# Walking through a nanobody interface with a Gallibacterium tail protein

The target is a Gallibacterium tail protein, or possibly one domain of it: MTKVKTDNQKTVTLTTKIKRGENTITDIVINKPNVFALKGLKLVDVLNVDVDAITKLLPRVTSPALTEMEIKSLDIVDFTELATSVITFFIKPDQLETA

The starting binder is a 126-residue nanobody: QVQLVESGGGSVQAGGSLRLSCAASGNIDDVLVMGWFRQAPGKEREGVAALNVLFGFTYYADSVKGRFTVSLDNAKNTVYLQMNSLKPEDTALYYCAATRLFLGSLALLPELYSYWGQGTQVTVSA

Predicted complex (target, then binder):
Amino acid sequence: MTKVKTDNQKTVTLTTKIKRGENTITDIVINKPNVFALKGLKLVDVLNVDVDAITKLLPRVTSPALTEMEIKSLDIVDFTELATSVITFFIKPDQLETA
Amino acid sequence: QVQLVESGGGSVQAGGSLRLSCAASGNIDDVLVMGWFRQAPGKEREGVAALNVLFGFTYYADSVKGRFTVSLDNAKNTVYLQMNSLKPEDTALYYCAATRLFLGSLALLPELYSYWGQGTQVTVSA
Repeated sequence: MTKVKTDNQKTVTLTTKIKRGENTITDIVINKPNVFALKGLKLVDVLNVDVDAITKLLPRVTSPALTEMEIKSLDIVDFTELATSVITFFIKPDQLETA
Repeated sequence: QVQLVESGGGSVQAGGSLRLSCAASGNIDDVLVMGWFRQAPGKEREGVAALNVLFGFTYYADSVKGRFTVSLDNAKNTVYLQMNSLKPEDTALYYCAATRLFLGSLALLPELYSYWGQGTQVTVSA
């Protein structure tokens, strides 16, 4: 669900778990990015869901913070769910919130 | 749930035109991208054209650029695919699809779409 849930955070449940030693990560919290999170990135690339740009952005806004290697290994659906969750913080689609 | 109903398919000779329509209904408020896909016999389903409903960004397969145009009528919740200069290679079952994901450059990947129509056949004779 891509709806805006809270003021500053959204949660994405991965379809493919991430393993870190004994632990598995299934739920990722996306924090609302500030301007500093976009440092070194072009907004046009983020809004175009450029894979390199999103891979650099997600470590800065995820809890637990994902590594670039973990992001590169994601299923494409999970990758796109995470990207959608970040990008919708930038977007305020008045007539679309639900359309 | 989102329901998608395609129409406008048919048979046409090479060089001709068709316009496909896809009417969307149900819980469509969350839909961010609508797209057209096609599948010819023995081939994988491939992305043809897609449109971001918020910003109007459009995406096209290289094989259809300059010939096909995707557009949206927000008042009718209907996406169109205008197909001009049709070729026999365009013969396929054409599907409308929708997603609540923000796809950007990934808009032609069928695995990212959650809602699918039943398809409408387009047949282009030499």

The site is largely helical and hydrophobic, spanning target residues from Val44 to Val51 and from Ile76 to Ile91. The nanobody initially meets it with its CDR2 and CDR3 loops. Numbering runs sequentially along each chain, not by an antibody scheme. All structures and binding outcomes here are computed predictions, not measurements.

## 1. Phe55 to Met, Ser105 to Ile

Binder Phe55 rests on target Ile91, while Ser105 hydrogen-bonds to the backbone of target Asn48 and Val49. This variant behaves in the model as a badly compromised binder.

Met55 shifts to target Leu47, and Ile105 keeps only the backbone-to-backbone bond with Asn48. Losing the ring, the hydroxyl or both may be responsible. The starting design remains the current lead.

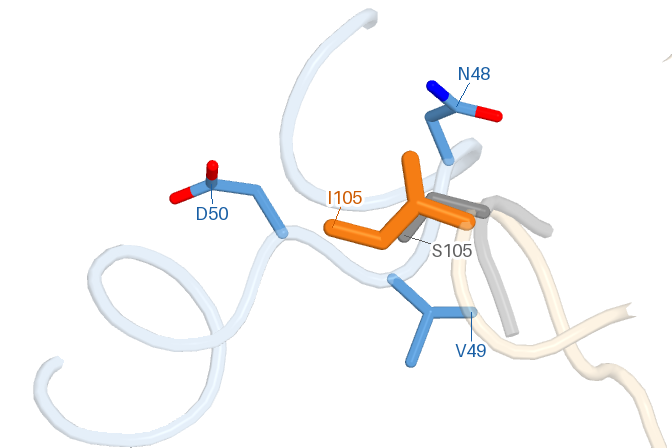
Ser105 to Ile is shown by target Asn48 and Val49, with the old side chain gray, the new orange and the target blue. Dashes in these pictures mark polar contacts in a single prediction; the text counts only contacts that most of the models share.

## 2. Ser105 to Pro, Leu106 to Phe

Ser105 supplies those hydrogen bonds, and its CDR3 neighbour Leu106 touches target Phe79. Per the model, the pair probably boosts affinity, and both substitutions are carried forward.

Pro105 trades hydrogen bonding for packing against target Val49, and Phe106 reaches target Val51, Ile76 and Phe79. In CDR2, Phe55 gains target Leu47 and Ile87, and Phe57 gains Val44. Broader hydrophobic burial plausibly outweighs some packing lost by binder Phe102 and Leu112, though neither substitution can be credited alone.

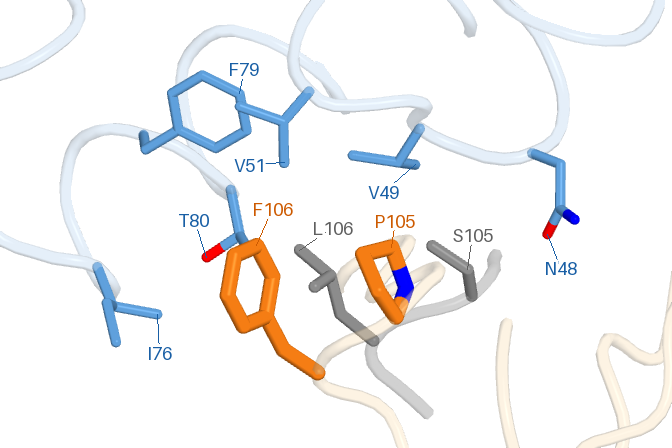
Ser105 to Pro and Leu106 to Phe appear with target Val49, Val51, Ile76 and Phe79.

## 3. Leu54 to Met, Phe57 to Leu

Leu54 contacts target Ile91, and Phe57 covers target Val44, Leu47 and Asn48. Here the substitutions sharply lower predicted binding and are dropped.

The model cannot place this variant reliably, so its contacts are unknown. Leucine may be too small to replace the ring.

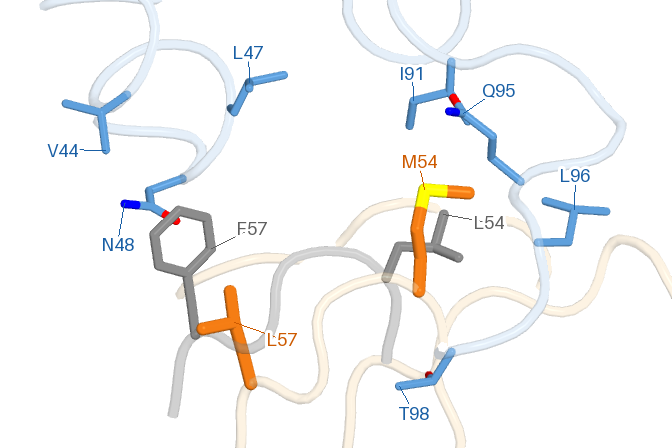
Leu54 to Met and Phe57 to Leu appear with target Val44, Leu47, Asn48 and Ile91.

## 4. Phe55 to Asp, Tyr59 to Phe

Phe55 lies against target Leu47, Ile87 and Ile91, while Tyr59 hydrogen-bonds to target Asn48. Carrying both substitutions, the nanobody is predicted to bind far more weakly than the current lead.

No dependable pose emerges. Burying a charge among hydrophobic residues could be costly, as could removing the tyrosine hydroxyl.

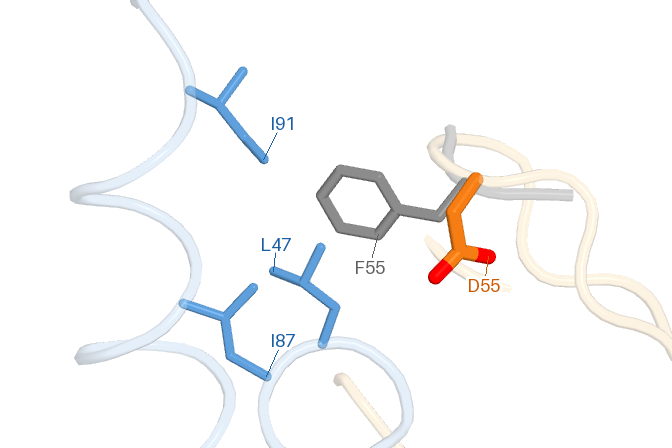
Phe55 to Asp is laid onto the earlier pose by target Leu47, Ile87 and Ile91.

## 5. Phe55 to Leu, Arg100 to Lys

Phe55 occupies the same patch. Arg100, originally salt-bridged to target Glu81, now only grazes target Thr84. The variant behaves as a much poorer binder in the prediction.

Leu55 retains target Leu47 and Ile91 but loses Ile87, while Lys100 still just brushes Thr84. Reduced coverage is a possible cause, although the lysine could contribute.

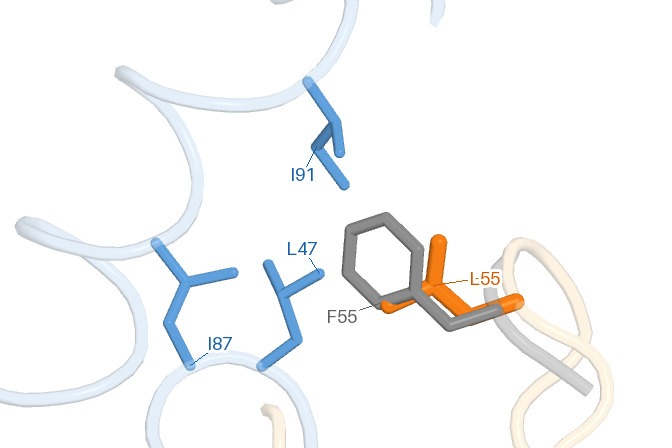
Phe55 to Leu appears with target Leu47, Ile87 and Ile91.

## 6. Phe55 to Ile, Gly104 to Leu

Phe55, on its hydrophobic patch, changes alongside Gly104, which skims target Asn48 and Val49. Per the model, this probably lowers affinity greatly.

The binding geometry is uncertain. Isoleucine may fit worse than a flat ring, or leucine may disturb a loop shape that needs glycine.

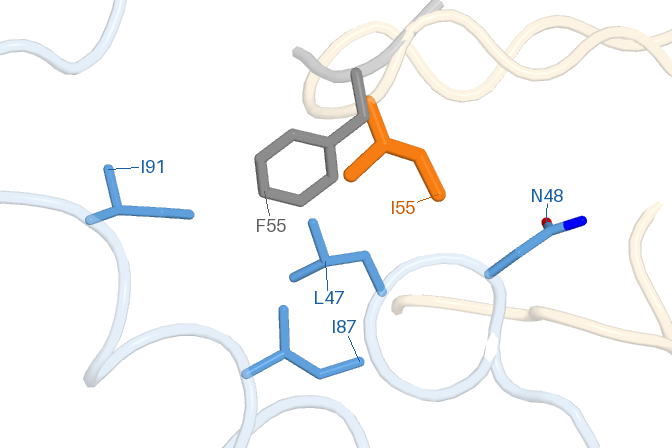
Phe55 to Ile is overlaid on the earlier pose near target Leu47, Ile87 and Ile91.

## 7. Asn52 to Glu, Phe57 to Tyr

Asn52 lightly touches target Leu47, which Phe57 contacts along with Val44 and Asn48. Here the pair lowers computed binding steeply.

With no trustworthy pose, we can only infer that an added charge or hydroxyl may suit this mostly nonpolar surface poorly.

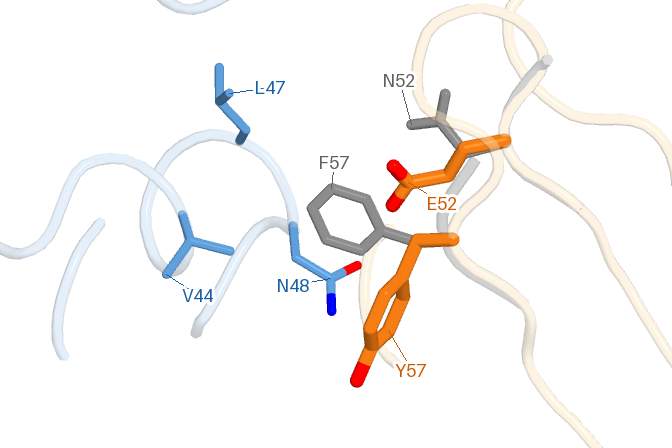
Asn52 to Glu and Phe57 to Tyr are overlaid on the earlier pose near target Val44, Leu47 and Asn48.

## 8. Tyr59 to Pro, Leu101 to Gly

Tyr59 bonds to target Asn48, and Leu101 leans on target Thr80 and Glu81. With these substitutions, the binder is expected to be far weaker than the current lead.

The model settles on no clear arrangement. Both changes remove contacting side chains and alter backbone flexibility, so either might unsettle the interface.

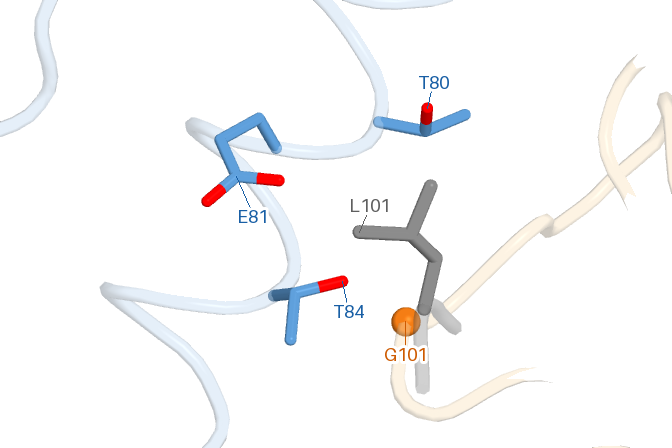
Leu101 to Gly is laid onto the earlier pose by target Thr80, Glu81 and Thr84.

## 9. Phe102 to Trp, Leu109 to Phe

Phe102 sits against target Thr84, Ile87 and Ile91, its backbone hydrogen-bonded to Thr84. Leu109 hardly reaches target Ile76. The modelled variant behaves as a severely compromised binder.

Trp102 adds contact with target Val49 and a hydrogen bond to the Leu47 backbone, and Phe109 settles against target Ile76. However, binder Phe55 loses target Ile87 and Ile91, and Phe57 loses Val44. The added bulk may displace CDR2: local gains can carry costs elsewhere.

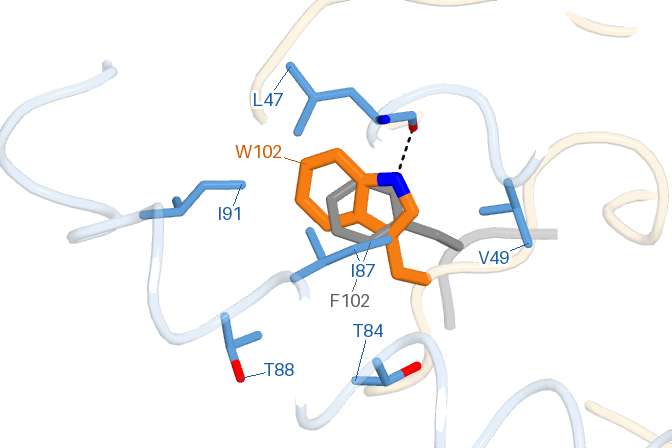
Phe102 to Trp appears with target Leu47, Val49, Thr84, Ile87 and Ile91.

## 10. Leu112 to Glu

Leu112, in CDR3, covers target Ile76 and Val77. Per the model, this substitution alone probably causes a large drop in affinity.

The new contacts cannot be read reliably, but a carboxylate is likely a poor partner for these hydrocarbon side chains.

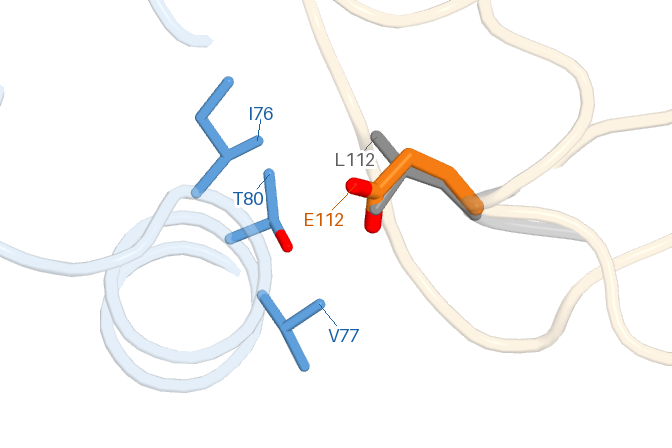
Leu112 to Glu is overlaid on the earlier pose near target Ile76, Val77 and Thr80.

## 11. Leu54 to Ile

Leu54, in CDR2, meets target Ile91. Here its isomer raises predicted binding, and Ile54 joins the current lead.

Ile54 touches the same residue, so the contacts do not explain the gain. Branching nearer the backbone might improve the fit.

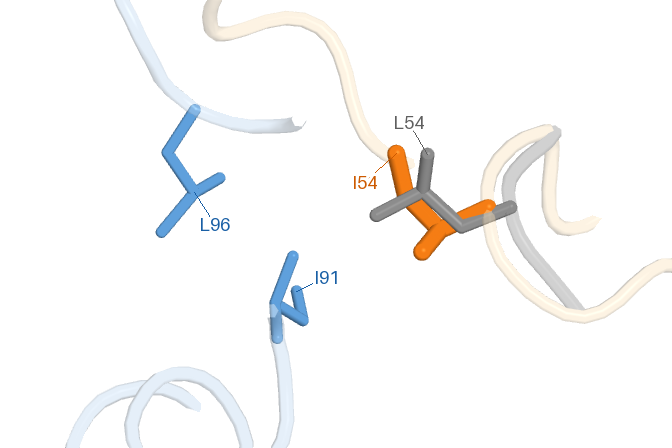
Leu54 to Ile appears with target Ile91 and Leu96.

## 12. Phe57 to Asn, Leu101 to Gln

Phe57 spans target Val44, Leu47 and Asn48, and Leu101 now contacts target Glu81. Carrying the two amides, the binder is predicted to be much weaker than the current lead.

Its placement is unresolved. Lost hydrophobic surface at either position is a reasonable explanation.

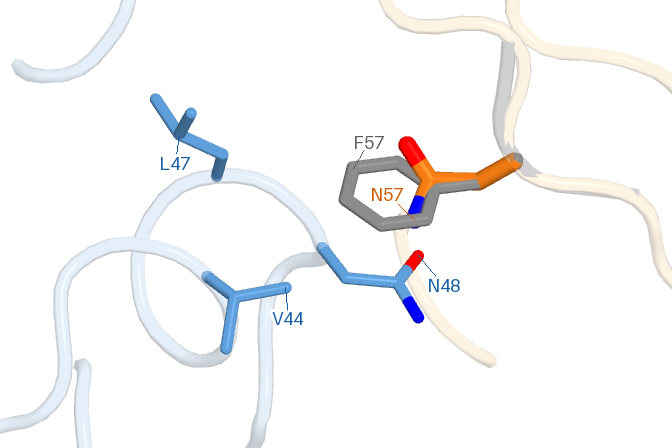
Phe57 to Asn is laid onto the earlier pose by target Val44, Leu47 and Asn48.

## 13. Asn52 to Ser

Asn52 makes only glancing contact with target Leu47. In the model, the variant behaves as a binder roughly equivalent to the current lead, which keeps Asn52.

Ser52 has no persistent target contact, suggesting that the asparagine contributes little directly.

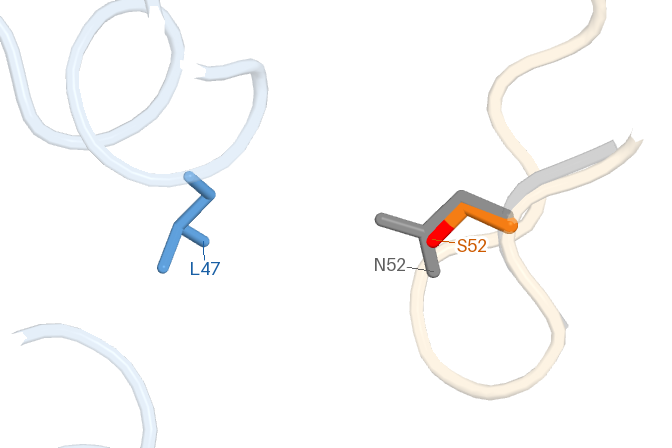
Asn52 to Ser appears with target Leu47.

## 14. Leu32 to Tyr, Pro110 to Glu

Leu32, in CDR1, just brushes target Thr84, while Pro110 has no stable target contact. Per the model, the pair probably boosts affinity, and both enter the current lead.

Tyr32 lies against target Thr84 and Thr88, whereas Glu110 remains unengaged. The longer aromatic side chain plausibly extends the interface, though an indirect effect of Glu110 cannot be excluded.

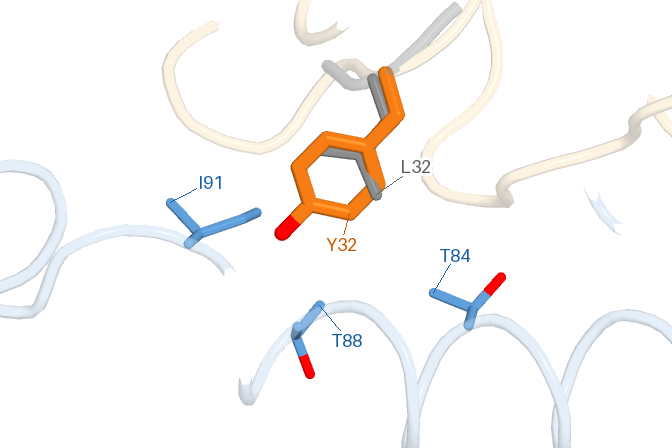
Leu32 to Tyr appears with target Thr84, Thr88 and Ile91.

## 15. Phe57 to His, Phe102 to Leu

Phe57 covers target Val44, Leu47 and Asn48, and Phe102 covers target Thr84, Ile87 and Ile91. Here the substitutions greatly lower modelled binding.

His57 hydrogen-bonds to target Asn48 but releases Val44 and Leu47, and Leu102 no longer reaches target Ile91. Binder Phe55 and Tyr59 also lose packing. The new bond apparently cannot repay these losses.

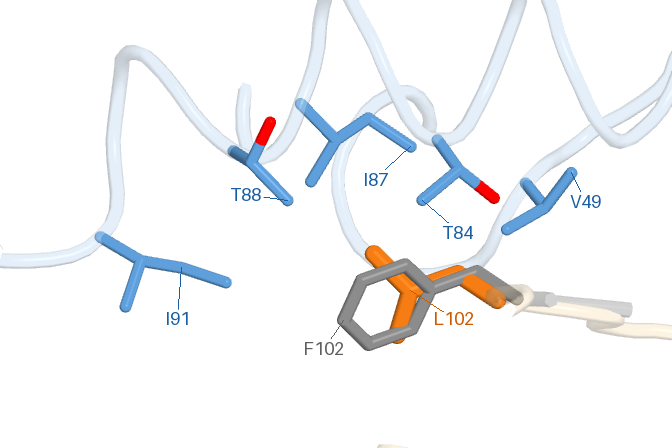
Phe102 to Leu appears with target Thr84, Ile87 and Ile91.

## 16. Phe106 to Thr, Leu112 to Pro

Phe106 nestles among target Val51, Ile76 and Phe79, and Leu112 rests on target Ile76 and Val77. With both replaced, the binder is expected to be far weaker than the current lead.

No convincing complex is predicted. Threonine may leave the patch uncovered, and proline may distort CDR3.

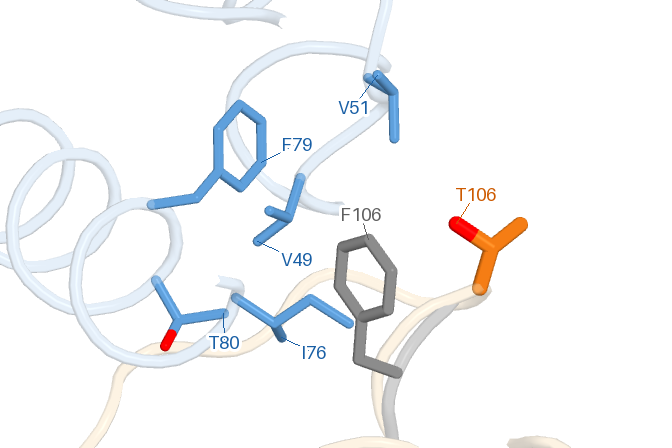
Phe106 to Thr is overlaid on the earlier pose near target Val51, Ile76 and Phe79.

## The final design and what the target wants

The best design is variant 14: QVQLVESGGGSVQAGGSLRLSCAASGNIDDVYVMGWFRQAPGKEREGVAALNVIFGFTYYADSVKGRFTVSLDNAKNTVYLQMNSLKPEDTALYYCAATRLFLGPFALLEELYSYWGQGTQVTVSA

It carries Leu32 to Tyr, Leu54 to Ile, Ser105 to Pro, Leu106 to Phe and Pro110 to Glu. It is predicted to bind far better than the start, with a confidently modelled interface.

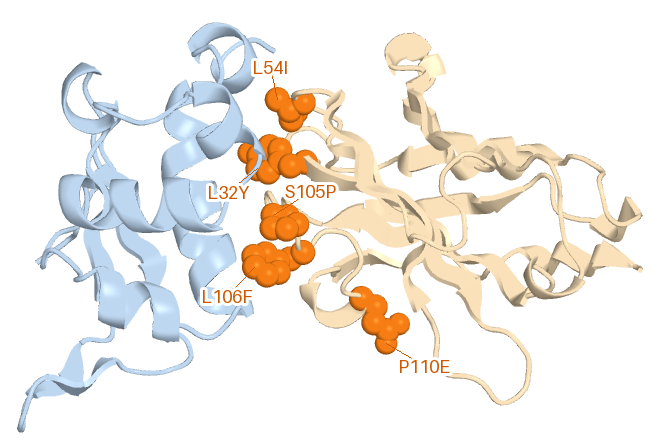
The final complex shows the target in pale blue, the binder in pale orange and the substituted side chains as orange spheres.

The predictions favor broad, closely fitted hydrophobic coverage. In CDR2, that means Phe55 and Phe57 over target Val44, Leu47 and Ile87, isoleucine at 54 against target Ile91, and Tyr59 hydrogen-bonded to target Asn48. In CDR1, Tyr32 extends coverage to target Thr88.

In CDR3, they favor Phe102 across target Thr84, Ile87 and Ile91, and Pro105 with Phe106 over target Val49, Val51, Ile76 and Phe79. Binder Leu101 and Leu103 meet target Thr80, and Leu112 provides a nonpolar partner for target Ile76 and Val77.

The predictions disfavor a negative charge at binder position 112. With less certainty, because those substitutions come in pairs, they also disfavor smaller or more polar replacements for the interface phenylalanines, and extra bulk at 102.